The target is a nucleotidyltransferase domain-containing protein from Marivirga.

Target sequence: MDRENRNNKGTDIQNALNIAKKYRDVVSDLPHFNELWLFGSFVRGDFHKDSDLDIAVIFDNYQSKMDIQLELMRLRRNIDSRIEPHPFRKVEFNSYNPLIDEIKKYGKVIS

Starting antibody Fv, numbered sequentially along each chain: VH: DVQLQESGPGLVKPSQSLSLTCSVTGYSISRPRILSWIRQFPGNKLEWMGYIYTELLTTFNPSLKSRFSITRDTSKNQFFLKLNSVTTEDTATYYCTRTNNRHKYILFWGQGTSVTVSS VL: DIQLTQTTSSLSASLGDRVTISCRASQDADNRLNWYQQKPDGTVKLLIYYASNLYSGVPSRFTASGSGRDYSLAISNLEQEDIATYFCQQYWSLTWTFGGGTKLEIK

Folding the sequences together gives this model.
């Protein structure tokens, strides 16, 4: 990877982290919010300008996954349309699951 | 300063519906917050009845068996309780409250309004 | 649903004493537990959030601890203004619940 590619990749990673922090600040107001993780192609280094920003949003609980998903999609509007939110209950996030294992192994918690 | 104030009838007959209003000042409820109704029975027991964050994000205490609804009118800066088919067991002081979204504690409490269900 | 039990419903103590109020959850509440004070006039104030964090402006003689299912609130150096009923509240489950309350009287 040449210097220009490496610098662009570093800038893209920092920009994605900044976007994730803005999203965290907004979604942390939702009922029962617990924590938020950035994961997917961005963290693996496969990121390009058209890639989704995969964000796991962990709740202690929620009543309807569909309703929480709709609200998470609404909240990205004023931040970045590449945000792809993935809601989880805390009990799901603590279970054995290949996707969750990937998030915990390669993802970055946003604090 | 944020202030919440309950209003409504103090006496309701059994089998009728109870309707209460919470008037909010110091903040616009069009900005979503966790807004709840909590009641305190004779003998001091507190019961959380439910919250509204948005019309799509509401949660109710299952003990109320769909008798309870919570709505809001952002143009009036008010939110409402409706409790259908009341009995004497619904006699209580009713509080409207606002929960801090980030830390999840109930910070703002109204004064409470006393409701008696009696024939 | 998580039920909260405050086994002591009424507690009598002297000015200057230290008292401890217990709250036991029917399941692990993962520190999603708050403490409130209700004065005799009915006003309710937050004391402690997230099991042990003192809310801003609350006197440091209030402390709290616990985890899992067992939580407690301690009040040291009791003052007349501490006459109140104390409630724990959990928010781990979708249905928020309160303990039955502990009424503190002086003398």
């Amino acid at each position: 990877m040449d210097r220009e590619n490496r610098n662009n990749k570093g800038t893209d990673i920092q920009n994605a982290l900044n976007i994730a922090k803005k999203y965290r600040d907004v979604v942390s107001d939702l009922p029962h919010f617990n924590e938020l993780w950035l994961f997917g192609s961005f963290v693996r280094g496969d990121f390009h300008k058209d890639s989704d920003l995969d964000i796991a949003v962990i709740f202690d609980n929620y009543q309807s996954k569909m309703d929480i998903q709709l609200e998470l999609m609404r909240l990205r509007r004023n931040i970045d349309s590449r945000i792809e939110p993935h809601p989880f209950r805390k009990v799901e996030f603590n279970s054995y699951n290949p996707l969750i294992d990937e998030i915990k192994k390669y993802g970055k918690v946003i604090s | 300063d944020v202030q919440l104030q309950e209003s409504g009838p103090g006496l309701v007959k059994p089998s009728q519906s109870l309707s209460l209003t919470c008037s909010v000042t110091g903040y616009s409820i069009s900005r979503p917050r966790i807004l709840s109704w909590i009641r305190q029975f004779p003998g001091n027991k507190l019961e959380w009845m439910g919250y509204i964050y948005t019309e799509l994000l509401t949660t109710f205490n299952p003990s109320l068996k769909s008798r309870f609804s919570i709505t809001r009118d952002t143009s009036k800066n008010q939110f409402f309780l409706k409790l259908n088919s009341v009995t004497t067991e619904d006699t209580a002081t009713y509080y409207c409250t606002r929960t801090n979204n980030r830390h999840k504690y109930i910070l703002f409490w109204g004064q409470g309004t006393s409701v008696t269900v009696s024939s | 649903d998580i039920q909260l039990t405050q086994t002591t419903s009424s507690l009598s103590a002297s000015l200057g004493d230290r008292v401890t109020i217990s709250c036991r959850a029917s399941q692990d509440a993962d520190n999603r537990l708050n403490w409130y004070q209700q004065k005799p006039d009915g006003t309710v104030k937050l004391l402690i959030y997230y099991a042990s964090n003192l809310y801003s402006g609350v006197p440091s003689r209030f402390t709290a601890s616990g985890s899992g299912r067992d939580y407690s609130l301690a009040i040291s150096n009791l003052e007349q203004e501490d006459i109140a009923t104390y409630f724990c509240q959990q928010y781990w489950s979708l249905t928020w619940t309160f303990g039955g309350g502990t009424k503190l009287e002086i003398k």

All structures and outcomes here are computed predictions, plausible but untested by experiment.

## Round 1

What follows from T to D at VH position 59 and K to Q at VH position 104?

The design ranks far lower. VH T59 grazed target Q63, and VH K104 hydrogen-bonded to the backbone of target L30. The variant has no reliable placement on the target, so the cause is unclear.

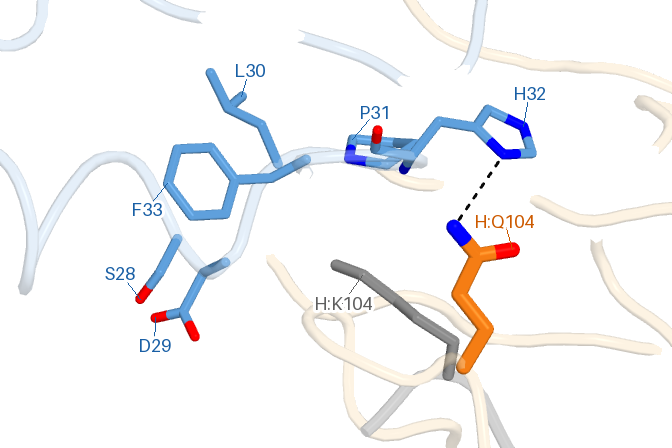
K to Q at VH position 104 near target L30, with the old side chain gray, the new orange and target residues blue. Throughout, dashed lines are the polar contacts of just the one model drawn; the discussion ignores those that don't recur across predictions.

## Round 2

How do H to D at VH position 103 and Y to K at VL position 91 fare?

The rank is about the same. Unlike the histidine, VH D103 engages the target, resting against P31 and hydrogen-bonding to the H32 backbone. VL position 91 skims target H32 either way. VH Y51 loses its packing against H32, perhaps offsetting the gain. The starting design stays.

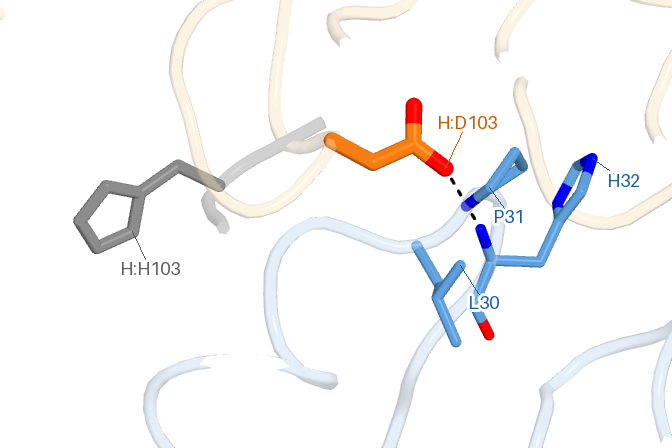
H to D at VH position 103 beside target L30, P31 and H32, with the old binder overlaid on the new pose.

## Round 3

What about Y to F at VH position 53 with H to R at VH position 103?

The pair is predicted to be harmless, but is not kept. VH F53 covers target D29, L30 and P31 as tyrosine did, suggesting that the hydroxyl is dispensable. Neither histidine nor arginine at VH position 103 holds a steady contact.

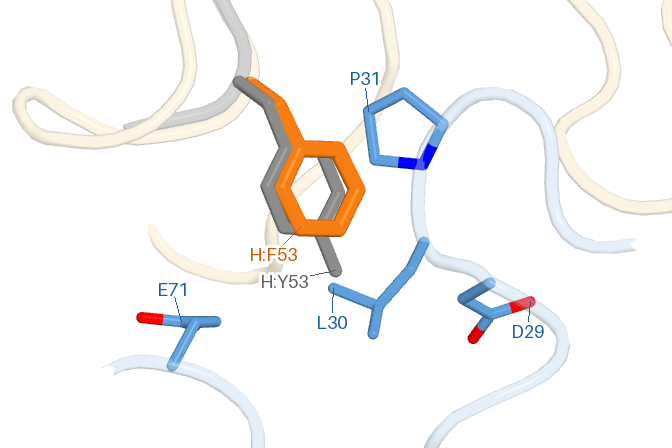
Y to F at VH position 53 near target D29, L30, P31 and E71.

## Round 4

What does T to N at VH position 54 do?

The modelled interface improves, making this the best design so far. Threonine only brushed E71 on a target helix, whereas the longer asparagine hydrogen-bonds to it, an amide being a natural donor to a carboxylate. Nearby, VH L56 settles against target D67.

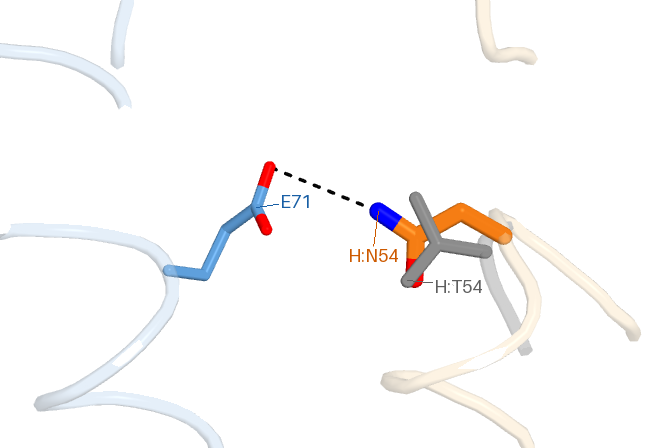
T to N at VH position 54 beside target E71.

## Round 5

How does the design respond to N to G at VH position 54 and R to Q at VH position 102?

It underperforms badly in silico. VH N54 hydrogen-bonded to target E71, and VH R102 to target S28. Glycine has no side chain to offer and glutamine is shorter than arginine, but the variant's pose is too uncertain to blame either.

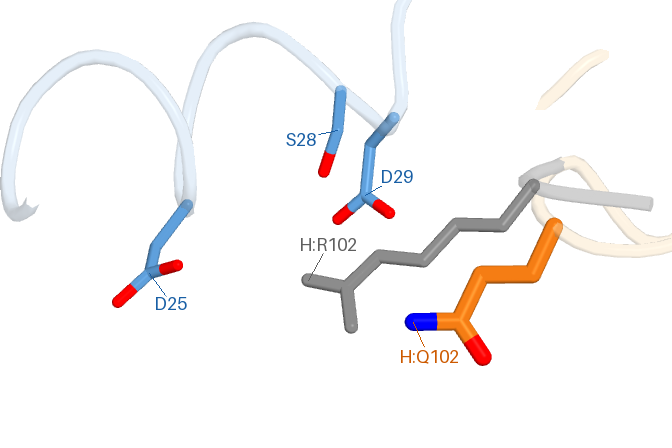
R to Q at VH position 102 near target D25, S28 and D29.

## Round 6

What comes of I to V at VH position 34 and T to N at VH position 59?

Together they are predicted to be helpful, and both are carried forward. The smaller VH V34 still meets target P31, while VH N59 lies against target Q63, which threonine hardly reached. That closer fit may explain the gain, though neither replacement is tested alone. Like charges also draw close: VH R102 to target R24, and VL R32 to target K90.

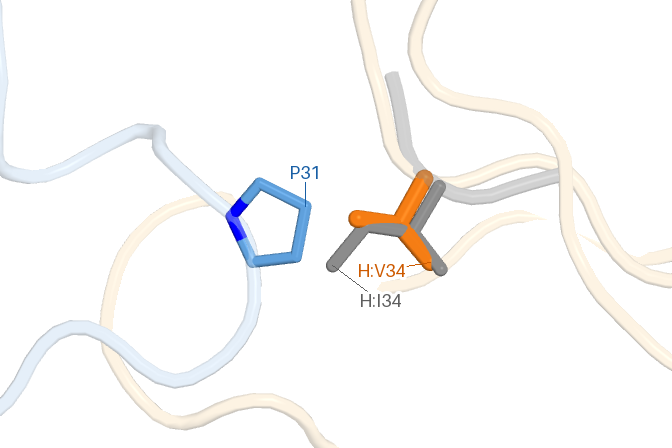
I to V at VH position 34 beside target P31.

## Round 7

Where do V to A at VH position 34 and F to M at VH position 60 leave the design?

It ranks lower. Alanine loses valine's contact with target P31, probably because a methyl group is too short. VH position 60 has no steady contact in either form, but its neighbor N59 comes away from target Q63, so either replacement could contribute.

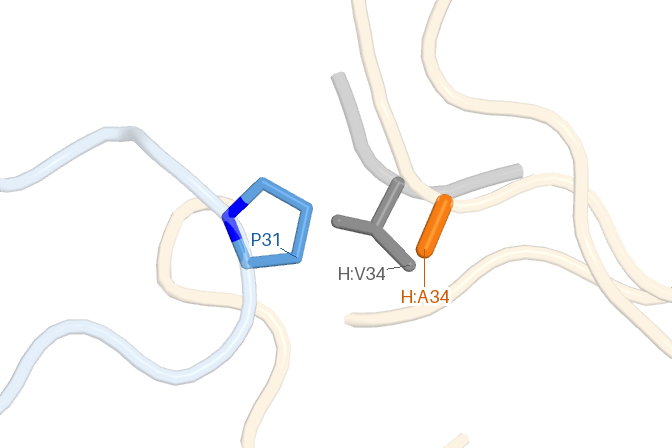
V to A at VH position 34 near target P31.

## Round 8

What is the effect of Y to H at VH position 53 and F to P at VH position 60?

The modelled interface deteriorates sharply. VH H53 retains tyrosine's contacts with target L30 and P31, and VH P60 gains a glancing one with target Q63, so contacts do not explain the drop. The smaller, more polar ring may fit less well, or proline may distort the backbone.

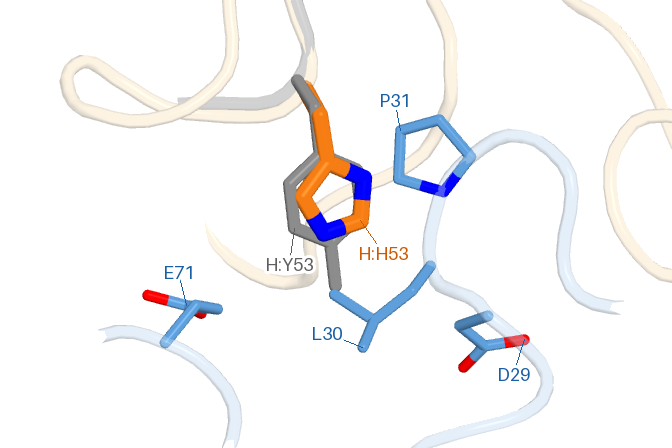
Y to H at VH position 53 near target D29, L30, P31 and E71.

## Round 9

How do Y to L at VH position 53 and L to H at VH position 56 compare?

The variant is predicted to bind much more weakly. VH L53 keeps target P31 but loses L30, and VH H56 only skims target D67, where leucine sat snugly. Both losses of packing plausibly matter.

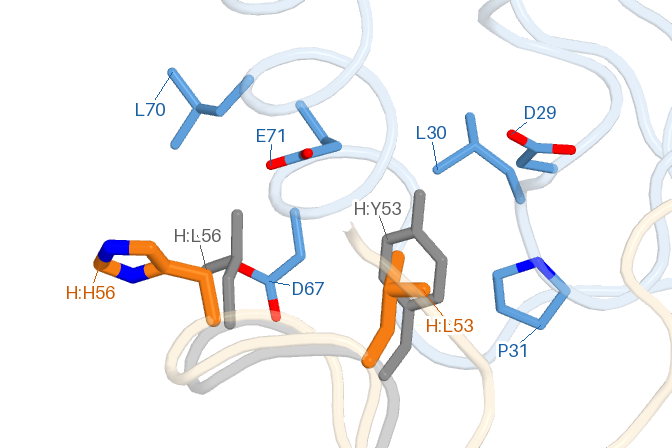
Y to L at VH position 53 and L to H at VH position 56 near target L30, P31 and D67.

## Round 10

What happens with L to F at both VH positions 56 and 57?

The rank falls a long way. VH F56 loses target D67. VH F57 keeps target I68 but trades D67 and E71 for L30 and P31. The bulkier rings seem to suit this helix less well than the leucines do.

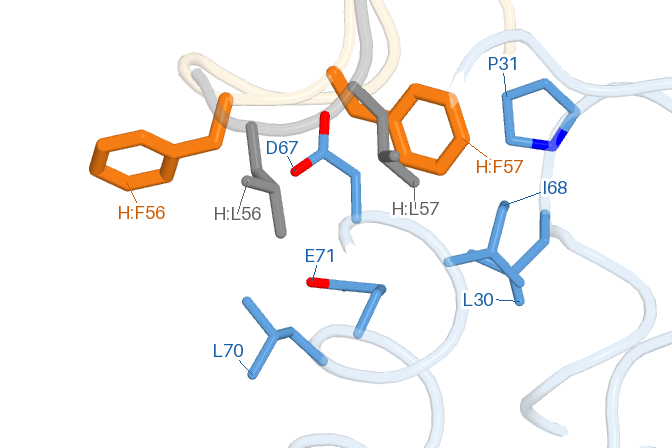
L to F at VH positions 56 and 57 near target L30, P31, D67, I68 and E71.

## Round 11

What results from R to E at VH position 102?

This is predicted to be harmful. It removes the like-charge pairing with target R24, yet glutamate forms no salt bridge and only grazes target S28. VH L56 gains contact with target E71, and VH H103 with P31, without compensating. Arginine's reach, or its charge near acidic target D29, may be worth the repulsion.

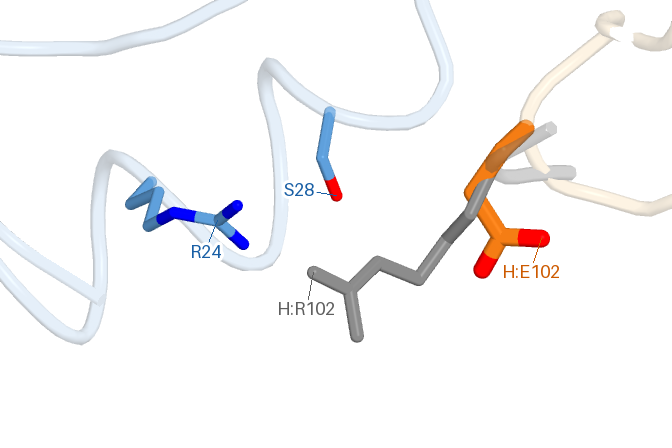
R to E at VH position 102 near target R24 and S28.

## Round 12

How does the design take L to Q at VH position 57 and N to Y at VH position 101?

It ranks much lower. VH L57 lay along target D67, I68 and E71, and VH N101 against target D29. Making the first polar or the second bulky could spoil the fit, but the model cannot place this variant with confidence.

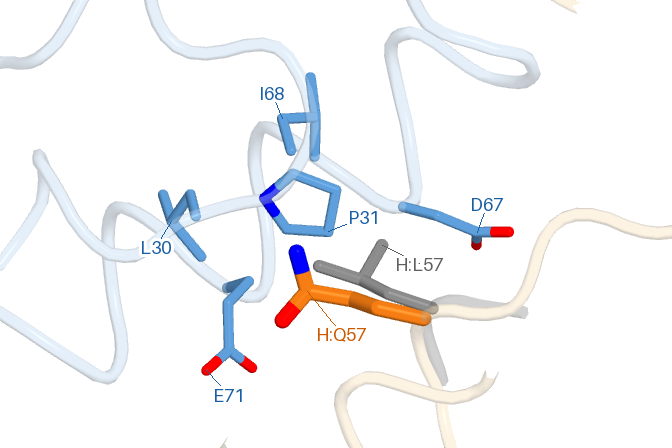
L to Q at VH position 57 near target D67, I68 and E71, with the variant overlaid on the earlier pose.

## Round 13

What do H to D at VH position 103 and Y to K at VL position 91 do in the current design?

The variant outperforms the best design so far in silico and replaces it. VH D103 again adds contact with target P31 and a hydrogen bond to the H32 backbone, whose NH would suit a carboxylate. VL position 91 merely brushes target D60, before and after. Unlike in round 2, VH Y51 keeps its packing against target H32, which may explain the difference.

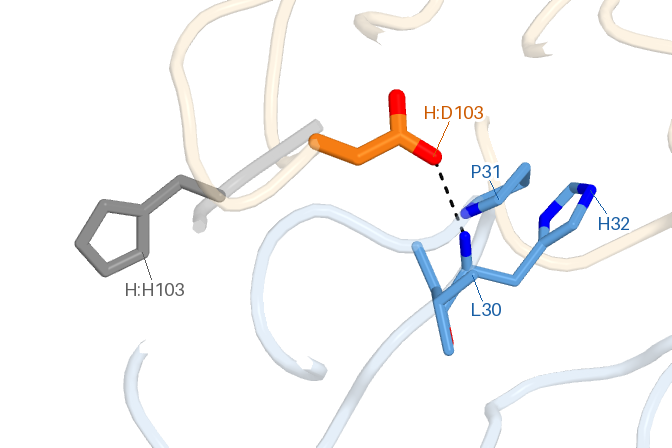
H to D at VH position 103 beside target L30, P31 and H32, with the old binder overlaid on the new pose.

## Round 14

What does L to F at VL position 94 bring?

Binding is predicted to be weaker. Phenylalanine meets the same target loop residues as leucine, H32, N61, Y62 and Q63, but VH N59 loses Q63. The larger ring may disturb that neighboring contact.

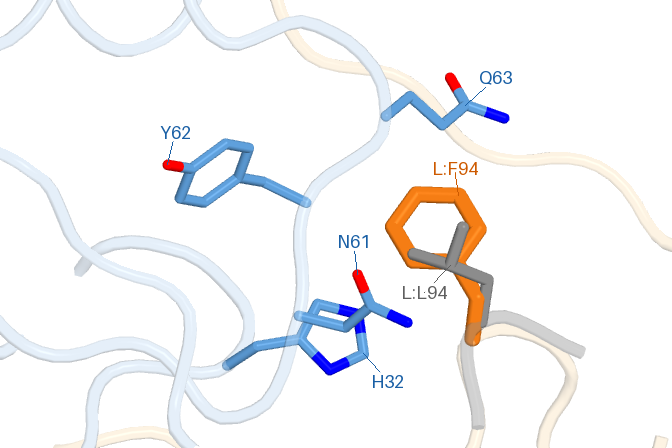
L to F at VL position 94 among target H32, N61, Y62 and Q63.

## Round 15

How does D to P at VH position 103 turn out?

The rank is essentially unchanged, and aspartate stays. Proline gives up target P31 and H32. Possibly in compensation, VH R31 forms a salt bridge with target D29, VH Y53 hydrogen-bonds to target E71, and VH T58 makes a backbone hydrogen bond with target Q63.

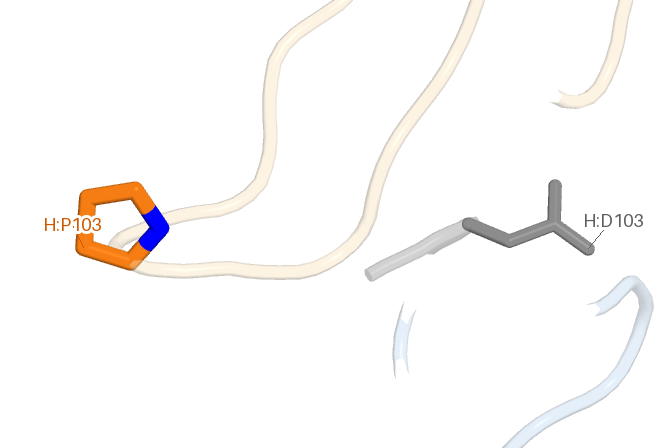
D to P at VH position 103, with the old binder overlaid on the new pose and no target residue close enough to draw.

## Round 16

What follows from Y to A at VH position 53?

A large drop in binding is predicted. Alanine keeps target P31 but loses D29 and L30, while VH N59 slips off target Q63. New salt bridges, from VH R31 to target D29 and VL D30 to target K90, do not rescue it. Together with the phenylalanine, histidine and leucine variants, this suggests a need for a large aromatic ring.

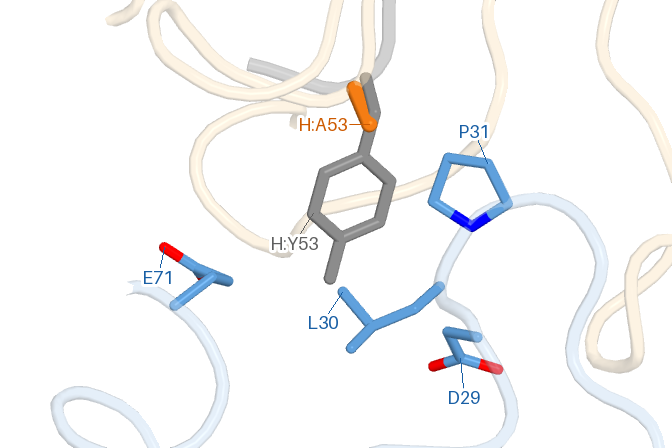
Y to A at VH position 53 near target D29, L30, P31 and E71.

## What the predictions favor

The best design comes from round 13 and ranks far above the start, with a confidently modelled interface. It carries V34, N54, N59 and D103 in VH, and K91 in VL.

Its sequence: VH: DVQLQESGPGLVKPSQSLSLTCSVTGYSISRPRVLSWIRQFPGNKLEWMGYIYNELLTNFNPSLKSRFSITRDTSKNQFFLKLNSVTTEDTATYYCTRTNNRDKYILFWGQGTSVTVSS VL: DIQLTQTTSSLSASLGDRVTISCRASQDADNRLNWYQQKPDGTVKLLIYYASNLYSGVPSRFTASGSGRDYSLAISNLEQEDIATYFCQQKWSLTWTFGGGTKLEIK

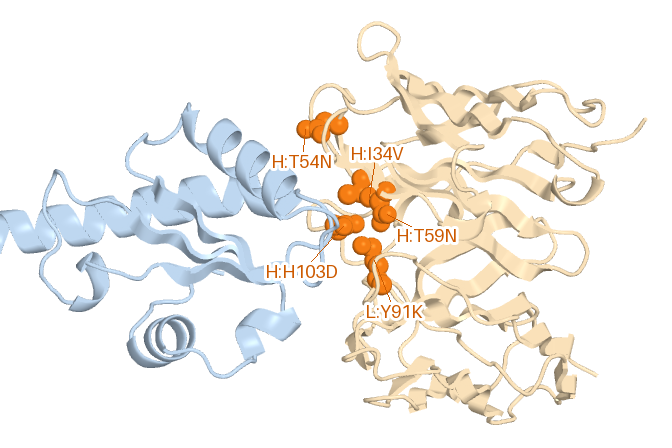
The final complex, with the target pale blue, the binder pale orange and side chains that differ from the start as orange spheres.

Around target D29 to H32, the predictions favor tyrosine or phenylalanine at VH position 53, a branched hydrophobic residue at VH position 34, and retaining VH Y51 against H32. VH D103 adds a backbone hydrogen bond, though proline does about as well. Along the target helix from D67 to E71, they favor asparagine at VH position 54 and leucines at VH positions 56 and 57. On the target's D60 to Q63 loop, VL L94 and VH N59 fit well, while VL R32 and W92, never varied, hold D60.

The clearest things to avoid are alanine at VH position 53, glutamate at VH position 102 and phenylalanine at VL position 94. Paired replacements also caution against alanine at VH position 34 and aromatic rings at VH positions 56 and 57.